# Side-chain replacements in a minibinder against a YchJ family protein

The target is a YchJ family protein from Actinomycetes, possibly a single domain of it. Its binding site combines aromatic and polar strand residues with flanking loops.

Target sequence: MSHPTDPCPCGSGATLEQCCGPIIDGTRAAATAEELMRSRYSAFAVLRTDPGAHAHLLRSHHPRTRPESVRAVPGLEWSGLEVVETTGGHMGDETGTVTFRAHWRATIDGRTGVQTEQSRFERRGGRWVYTDGDVTEG

The starting binder has 75 residues and meets the site mainly through its second and third helices.

Starting sequence: QESEEEKRKRIKELLERLLEIIENSPRRNSFQFSIIASFLRSLKKNEVDSDNLDEILEFLEELFEFFETQVEDDQ

Co-folded model of the target and the binder:
Amino acid sequence: MSHPTDPCPCGSGATLEQCCGPIIDGTRAAATAEELMRSRYSAFAVLRTDPGAHAHLLRSHHPRTRPESVRAVPGLEWSGLEVVETTGGHMGDETGTVTFRAHWRATIDGRTGVQTEQSRFERRGGRWVYTDGDVTEG
Amino acid sequence: QESEEEKRKRIKELLERLLEIIENSPRRNSFQFSIIASFLRSLKKNEVDSDNLDEILEFLEELFEFFETQVEDDQ
């Protein structure tokens, strides 16, 4: 179980309750595409233990590209997030992209890796949603 | 009792089947699936320590169940 005072998985330096937690539980909307992206990363990181994370991932994903369900991947942990670049996605914008590096670790034997994604976001009904992205290894 | 050699053969077969499932999935380029593929490729490249064979087999079986559930959901 993730505690509200745990460090936010997105690596902002704030606690979960001060950062992604309210966005994940739906009490606060993400103001920027980057905030939404960070909240989605954090939701994936706590998906195994936080039922609000599943709902957040579905609601924040554009219906055109949304999967029917999202499940935690057994034995993989998200061990770090680096935001590399953003284009648009500010409070006054209608679209934006966020390029980030996500670090993962396999709990079975400790091996690690990094995935880079350029994620695309748009406003839909005044809220930021994720549409799709280009993922590369490495 | 399954021998070490039999376990390694099973691991190889599971890795190949799991990677094929991912490559044929409409979600193959998603965040989660791409990470799983990277992990599986790393296992394929680097031999598993003898001390970890049972744990790796159990984990690969869990991944099979994960993909079975996702395939059913996508249909």

All structures and binding outcomes here are computed predictions, with no assay behind them. Each variant is built on and compared with the reference, the best design so far.

## F59M + D73T

On binder helix 3, Phe59 rests against target Pro74, while Asp73 hydrogen-bonds to target Ser69 and forms a salt bridge with Arg71. With F59M + D73T, the binder is predicted to bind about as tightly, so the reference stays. Met59 reaches target Gly75, Leu76 and Ile108, and Thr73 touches Glu68. New packing may offset the lost polar contacts.

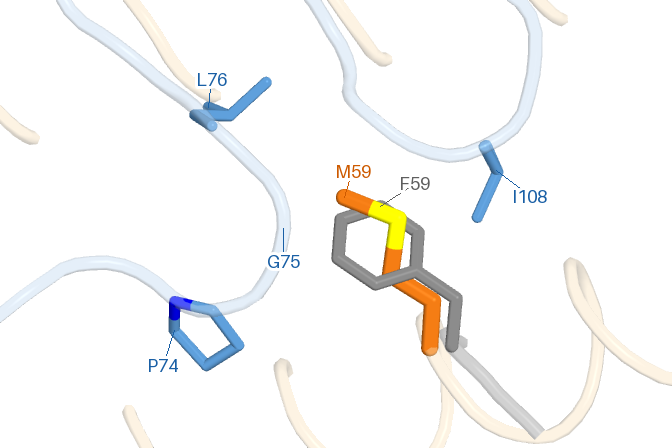
F59M, with the old side chain gray, the new one orange, and target Pro74, Gly75, Leu76 and Ile108 blue. Dashes in these pictures mark polar contacts in a single prediction; only those that persist from model to model count as bonds in the text.

## F66Y + D73E

Binder Phe66, on helix 3, lies against target Arg71, Val73 and Pro74, and Asp73 pairs with Ser69 and Arg71. Flag on F66Y + D73E: little predicted change in affinity, and neither is kept. Tyr66 adds hydrogen bonds to target Arg71, and Glu73 preserves the aspartate's interactions. The added bonds may only repay the cost of displacing water.

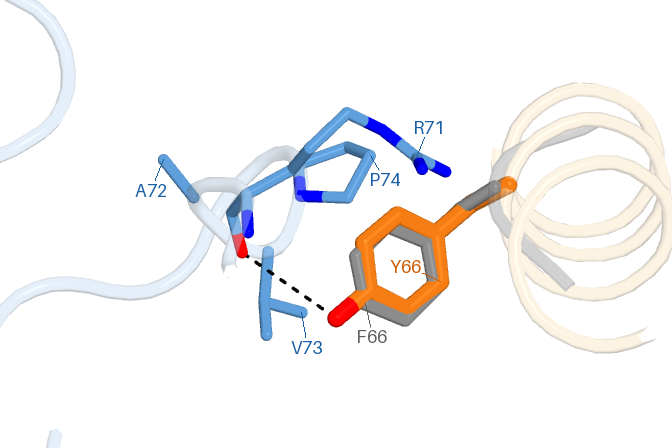
F66Y beside target Arg71, Ala72, Val73 and Pro74.

## L43F + N46L

On binder helix 2, Leu43 contacts target Arg111, which Asn46 only grazes. L43F + N46L in the binder weakens predicted binding and is dropped. Both new side chains touch Arg111, while binder Phe31 trades target Phe44 for Gln115, Glu117 and Val135. The added bulk may reseat the helix.

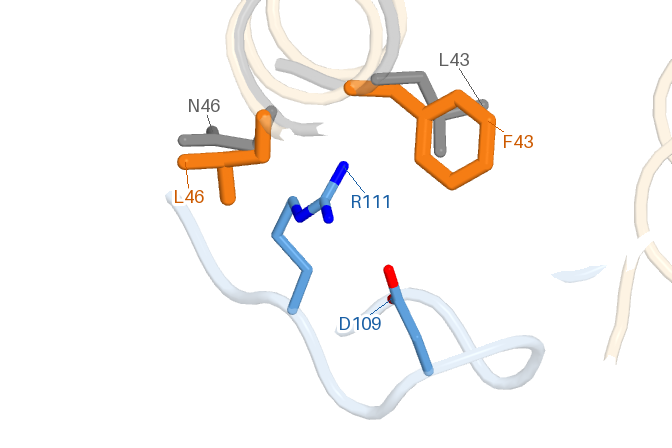
L43F + N46L near target Asp109 and Arg111.

## R41L + E62D

Binder Arg41, on helix 2, forms a salt bridge with target Glu137, and Glu62, on helix 3, touches target Pro74. Predicted outcome for R41L + E62D: loss of affinity, so the reference stands. Asp62 still meets Pro74, but Leu41 has no lasting target contact. The missing salt bridge is the likelier cause.

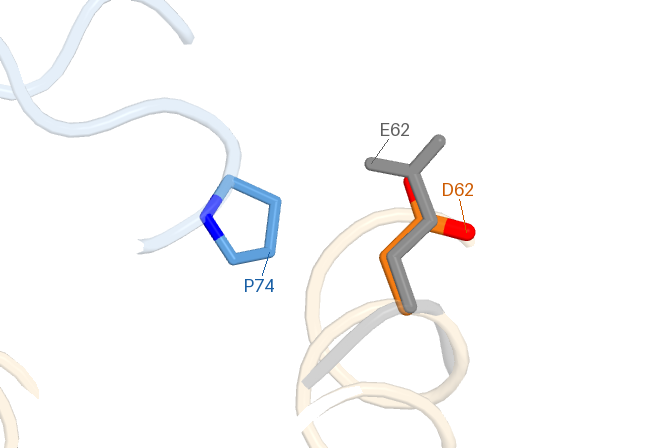
E62D beside target Pro74.

## R41K + Q70R

Binder Arg41 pairs with target Glu137, and Gln70, on helix 3, leans on target Arg71. With R41K + Q70R, the binder is predicted to bind less tightly, and the pair is dropped. Lys41 fails to hold the salt bridge despite its charge. Arg70 bonds to the backbone of target Ser69 but brings positive charge near Arg71. Either replacement could be responsible.

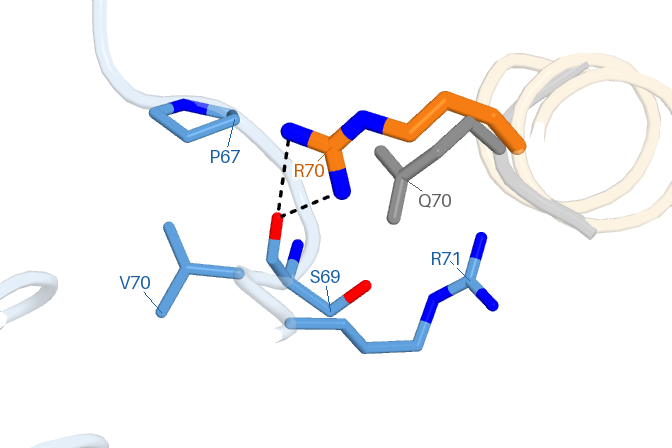
Q70R among target Pro67, Ser69, Val70 and Arg71.

## I35V + V48Y

Binder Ile35, on helix 2, sits against target Trp78, Trp104 and Gln115, while loop residue Val48 has no steady partner on the target. Flag on I35V + V48Y: predicted affinity gain, making this the reference. Val35 keeps the same neighbors, Tyr48 stays off the target, and binder Phe39 gains target Leu76. The smaller valine may let the helix settle better, though its effect is not isolated.

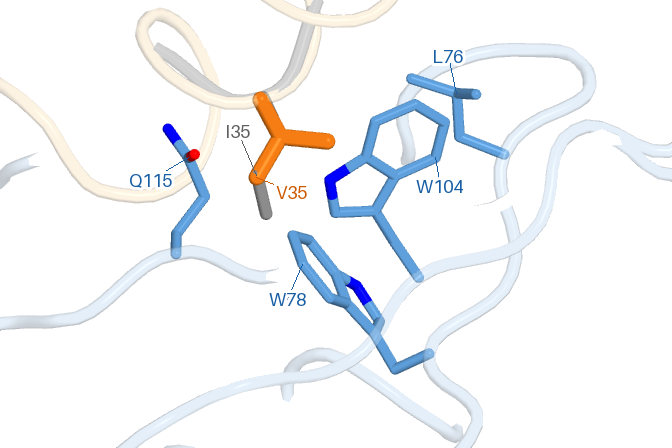
I35V against target Leu76, Trp78, Trp104 and Gln115.

## E55N + E62R

On binder helix 3, Glu55 now only brushes target Ile108, and Glu62 touches Pro74. E55N + E62R in the binder leaves predicted binding about as is and is not kept. Asn55 and Arg62 make the same contacts as their predecessors, suggesting that charge matters little here.

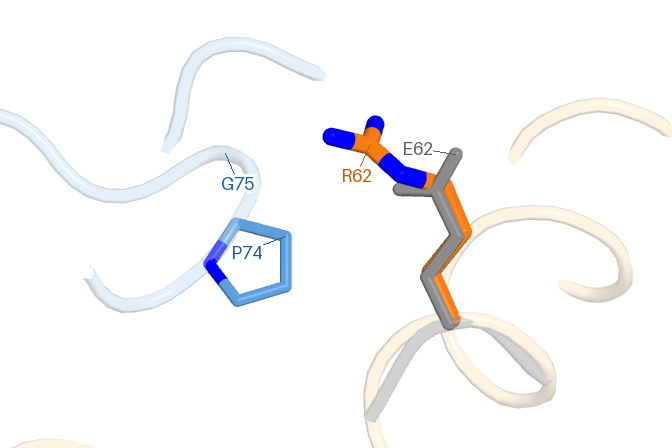
E62R beside target Pro74 and Gly75.

## L43F + E55Y

Binder Leu43 meets target Arg111, and Glu55 skims target Ile108. Predicted outcome for L43F + E55Y: loss of affinity, leaving the reference in place. Phe43 retains Arg111 and Tyr55 settles on Ile108, but binder Phe31 shifts as it did with L43F + N46L. The repeat points to Phe43 as the likely burden.

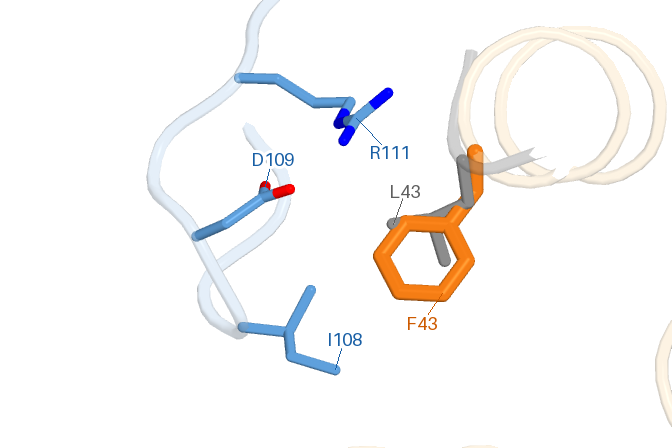
L43F near target Ile108, Asp109 and Arg111.

## E47W + T69L

Binder loop residue Glu47 grazes target Arg111, and Thr69, on helix 3, contacts target Arg71. With E47W + T69L, the binder is predicted to bind more tightly and becomes the reference. Leu69 lies against Arg71, while Trp47 has no persistent target contact. Binder Asn46 and Gln70 gain hydrogen bonds to target Arg111 and Ser69, respectively, and binder Ile56 regains target Ile108. Leucine may suit the arginine's aliphatic stem, or the benefit may be indirect.

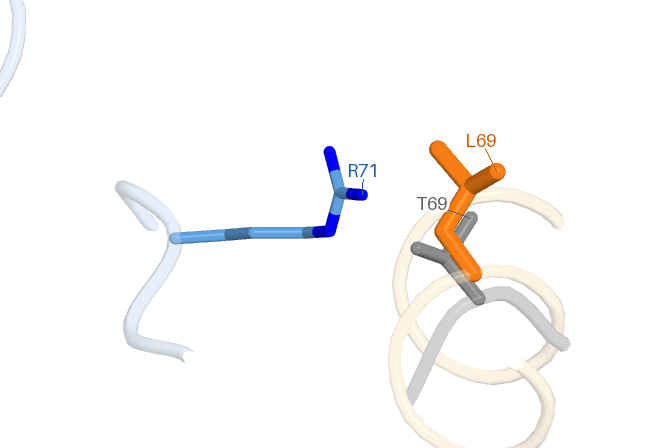
T69L beside target Arg71.

## F31E + S42V

On binder helix 2, Phe31 nestles among target Tyr41, Phe44, Trp78, Phe100 and Ala102, and Ser42 hydrogen-bonds to target Arg111. Flag on F31E + S42V: a large predicted affinity loss, so both are dropped. Glu31 gives up most of that packing and approaches target Glu117, while Val42 touches Arg111 without hydrogen bonds. A carboxylate at a hydrophobic pocket, beside another acid, is probably the main cost.

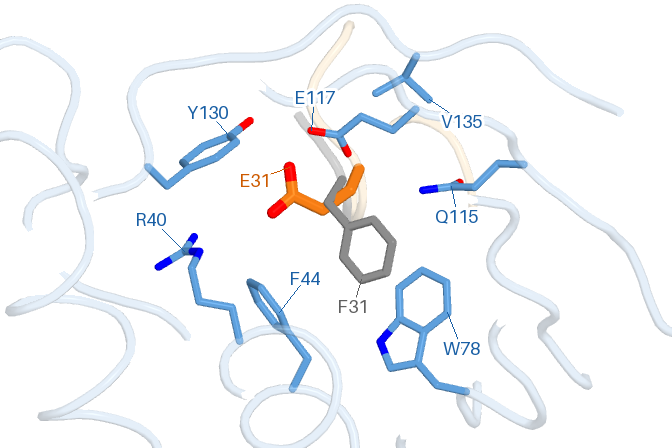
F31E with target residues including Phe44, Trp78, Gln115 and Glu117.

## F59L + Q70D

Binder Phe59 now covers target Pro74, Gly75 and Ile108, and Gln70 bonds to target Ser69. F59L + Q70D in the binder leaves modelled binding much the same, and the reference holds. Leu59 retains Pro74 and Ile108, while Asp70 disengages. A smaller hydrophobe seems sufficient, and the hydrogen bond dispensable.

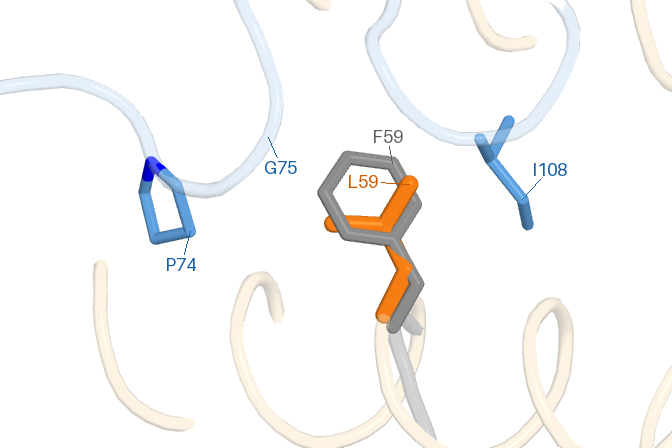
F59L against target Pro74, Gly75 and Ile108.

## S38H + I56F

Binder Ser38, on helix 2, hydrogen-bonds to target Glu137, and Ile56, on helix 3, touches target Ile108. Predicted outcome for S38H + I56F: essentially no change in affinity, so neither is retained. His38 contacts target Trp104 and Glu137 and bonds to Gln115, while Phe56 spans Ile108 and Asp109. Packing lost elsewhere, including binder Phe39 on target Leu76, may cancel these additions.

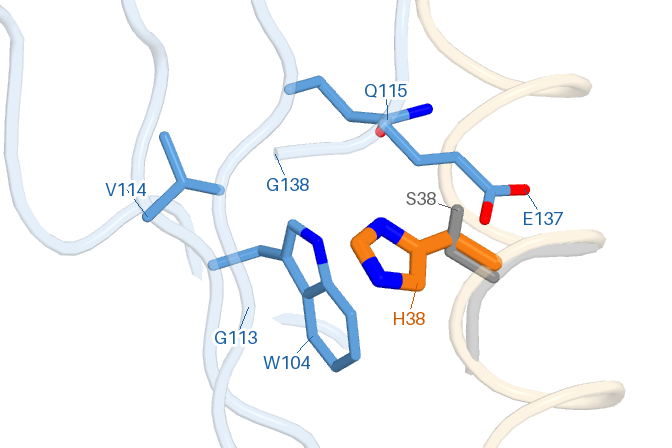
S38H with target residues including Trp104, Gln115 and Glu137.

## F31L + F39M

Binder Phe31 occupies the aromatic pocket, and Phe39, also on helix 2, contacts target Leu76, Trp104, Ala106, Ile108 and Arg111. With F31L + F39M, the binder is expected to bind more tightly and becomes the reference. Leu31 meets target Trp78, Phe100, Ala102 and Gln115, and Met39 keeps Leu76, Trp104 and Ala106. Binder Val35 gains target Leu76, and Ser38 gains Trp104. Slimmer hydrophobic side chains may let the helix sit closer to the strands.

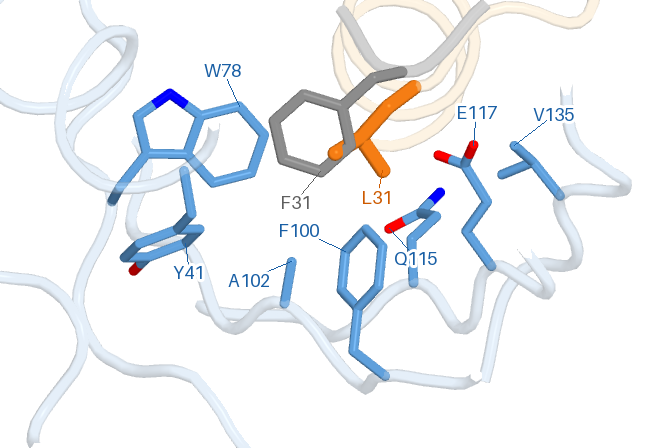
F31L with target residues including Trp78, Phe100, Ala102 and Gln115.

## N52M + I56V

Binder loop residue Asn52 scarcely reaches target Ile108, on which binder Ile56 rests. Flag on N52M + I56V: no clear change in predicted affinity, and the reference stays. Both Met52 and Val56 contact Ile108, so the longer side chain may compensate for the shorter one.

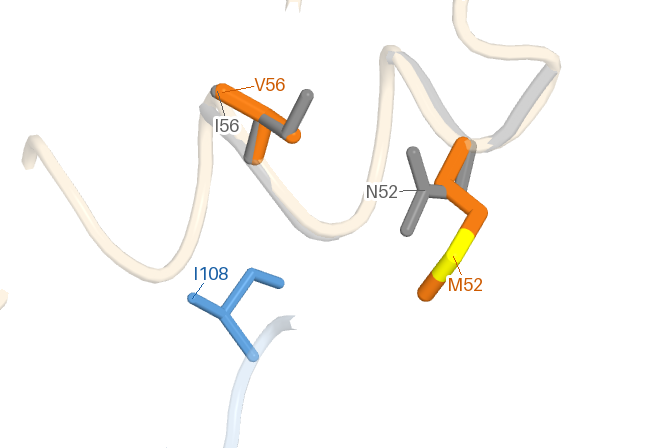
N52M + I56V around target Ile108.

## S38K + E62K

Binder Ser38 touches target Trp104 and hydrogen-bonds to Gln115 and Glu137, while Glu62 lies on target Pro74. S38K + E62K in the binder weakens computed binding and is dropped. Both lysines keep the packing, but Lys38 lacks the hydrogen bonds, and binder Ser34 loses its backbone bond to Gln115. Since arginine was tolerated at binder position 62, Lys38 is the likelier cause.

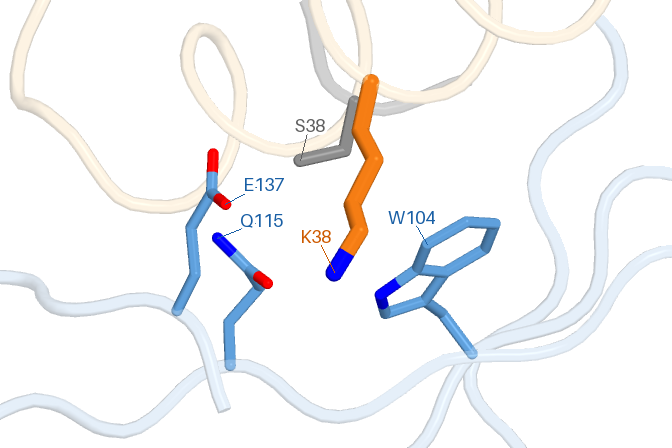
S38K near target Trp104, Gln115 and Glu137.

## E6Q + L14E

Glu6 and Leu14 lie on binder helix 1, without stable target contacts. Predicted outcome for E6Q + L14E: affinity about unchanged, and neither is kept. The new residues also stay off the interface, which probably explains the result, although binder Asn46 picks up contact with target Arg111.

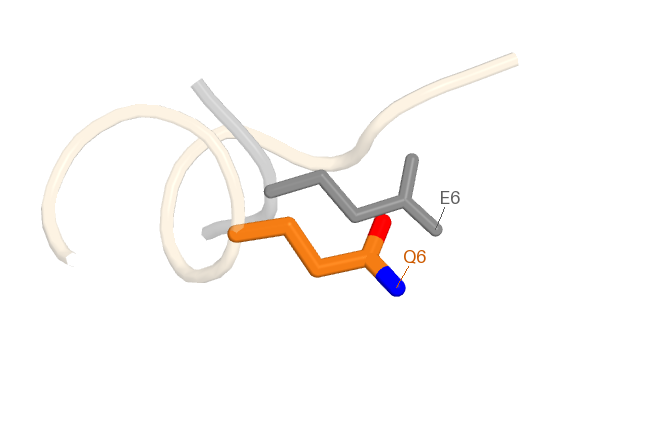
E6Q, with no target residue near enough to draw.

## N29I + S34Y

Binder loop residue Asn29 brushes target Val135, and Ser34, on helix 2, hydrogen-bonds to target Gln115 through both backbone and side chain. Flag on N29I + S34Y: a large predicted affinity loss, so the reference stands. Ile29 remains marginal, and Tyr34 presses on Gln115 and Val135 without the serine's bonds. Binder Ser38 also loses its bond to target Glu137. The bulky ring probably disrupts this close polar network.

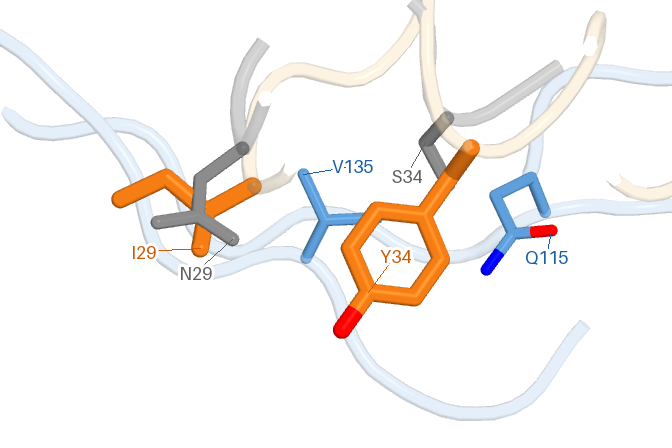
N29I + S34Y beside target Gln115 and Val135.

## The final design

The best design carries F31L + I35V + F39M + E47W + V48Y + T69L. Its predicted binding is far better than the starting design's, and its interface is modelled with confidence.

Final sequence: QESEEEKRKRIKELLERLLEIIENSPRRNSLQFSVIASMLRSLKKNWYDSDNLDEILEFLEELFEFFELQVEDDQ

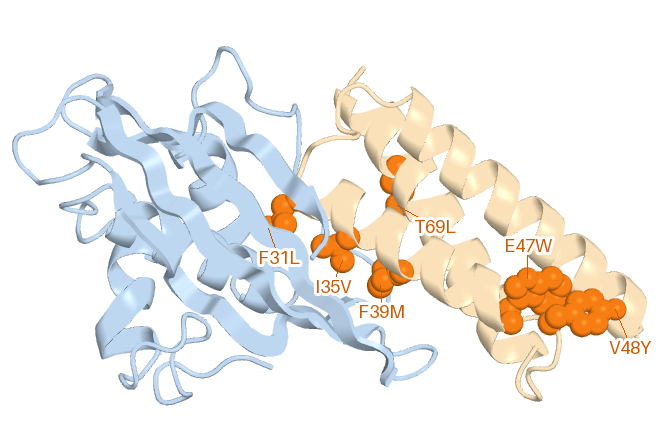
The final complex, with the target pale blue, the binder pale orange, and side chains that differ from the start as orange spheres.

## What this target wants

The predictions favor a nonaromatic hydrophobic ridge on binder helix 2, with Leu31, Val35 and Met39 against the target surface of Leu76, Trp78, Phe100 and Trp104. Beside it they favor small hydrogen-bonding residues, Ser34 and Ser38, at target Gln115, and Arg41 paired with target Glu137. Because replacements come in pairs, these individual preferences are inferences.

Binder helix 3 appears more permissive. Hydrophobic side chains at positions 56, 59, 63, 66 and 69 cover the target loops around Arg71, Pro74 and Ile108, and extra contacts there do not reliably improve predicted binding.

On the binder, the predictions argue against an acid at position 31, a bulky ring at 34, lysine at 38, leucine or lysine at 41, and phenylalanine at 43.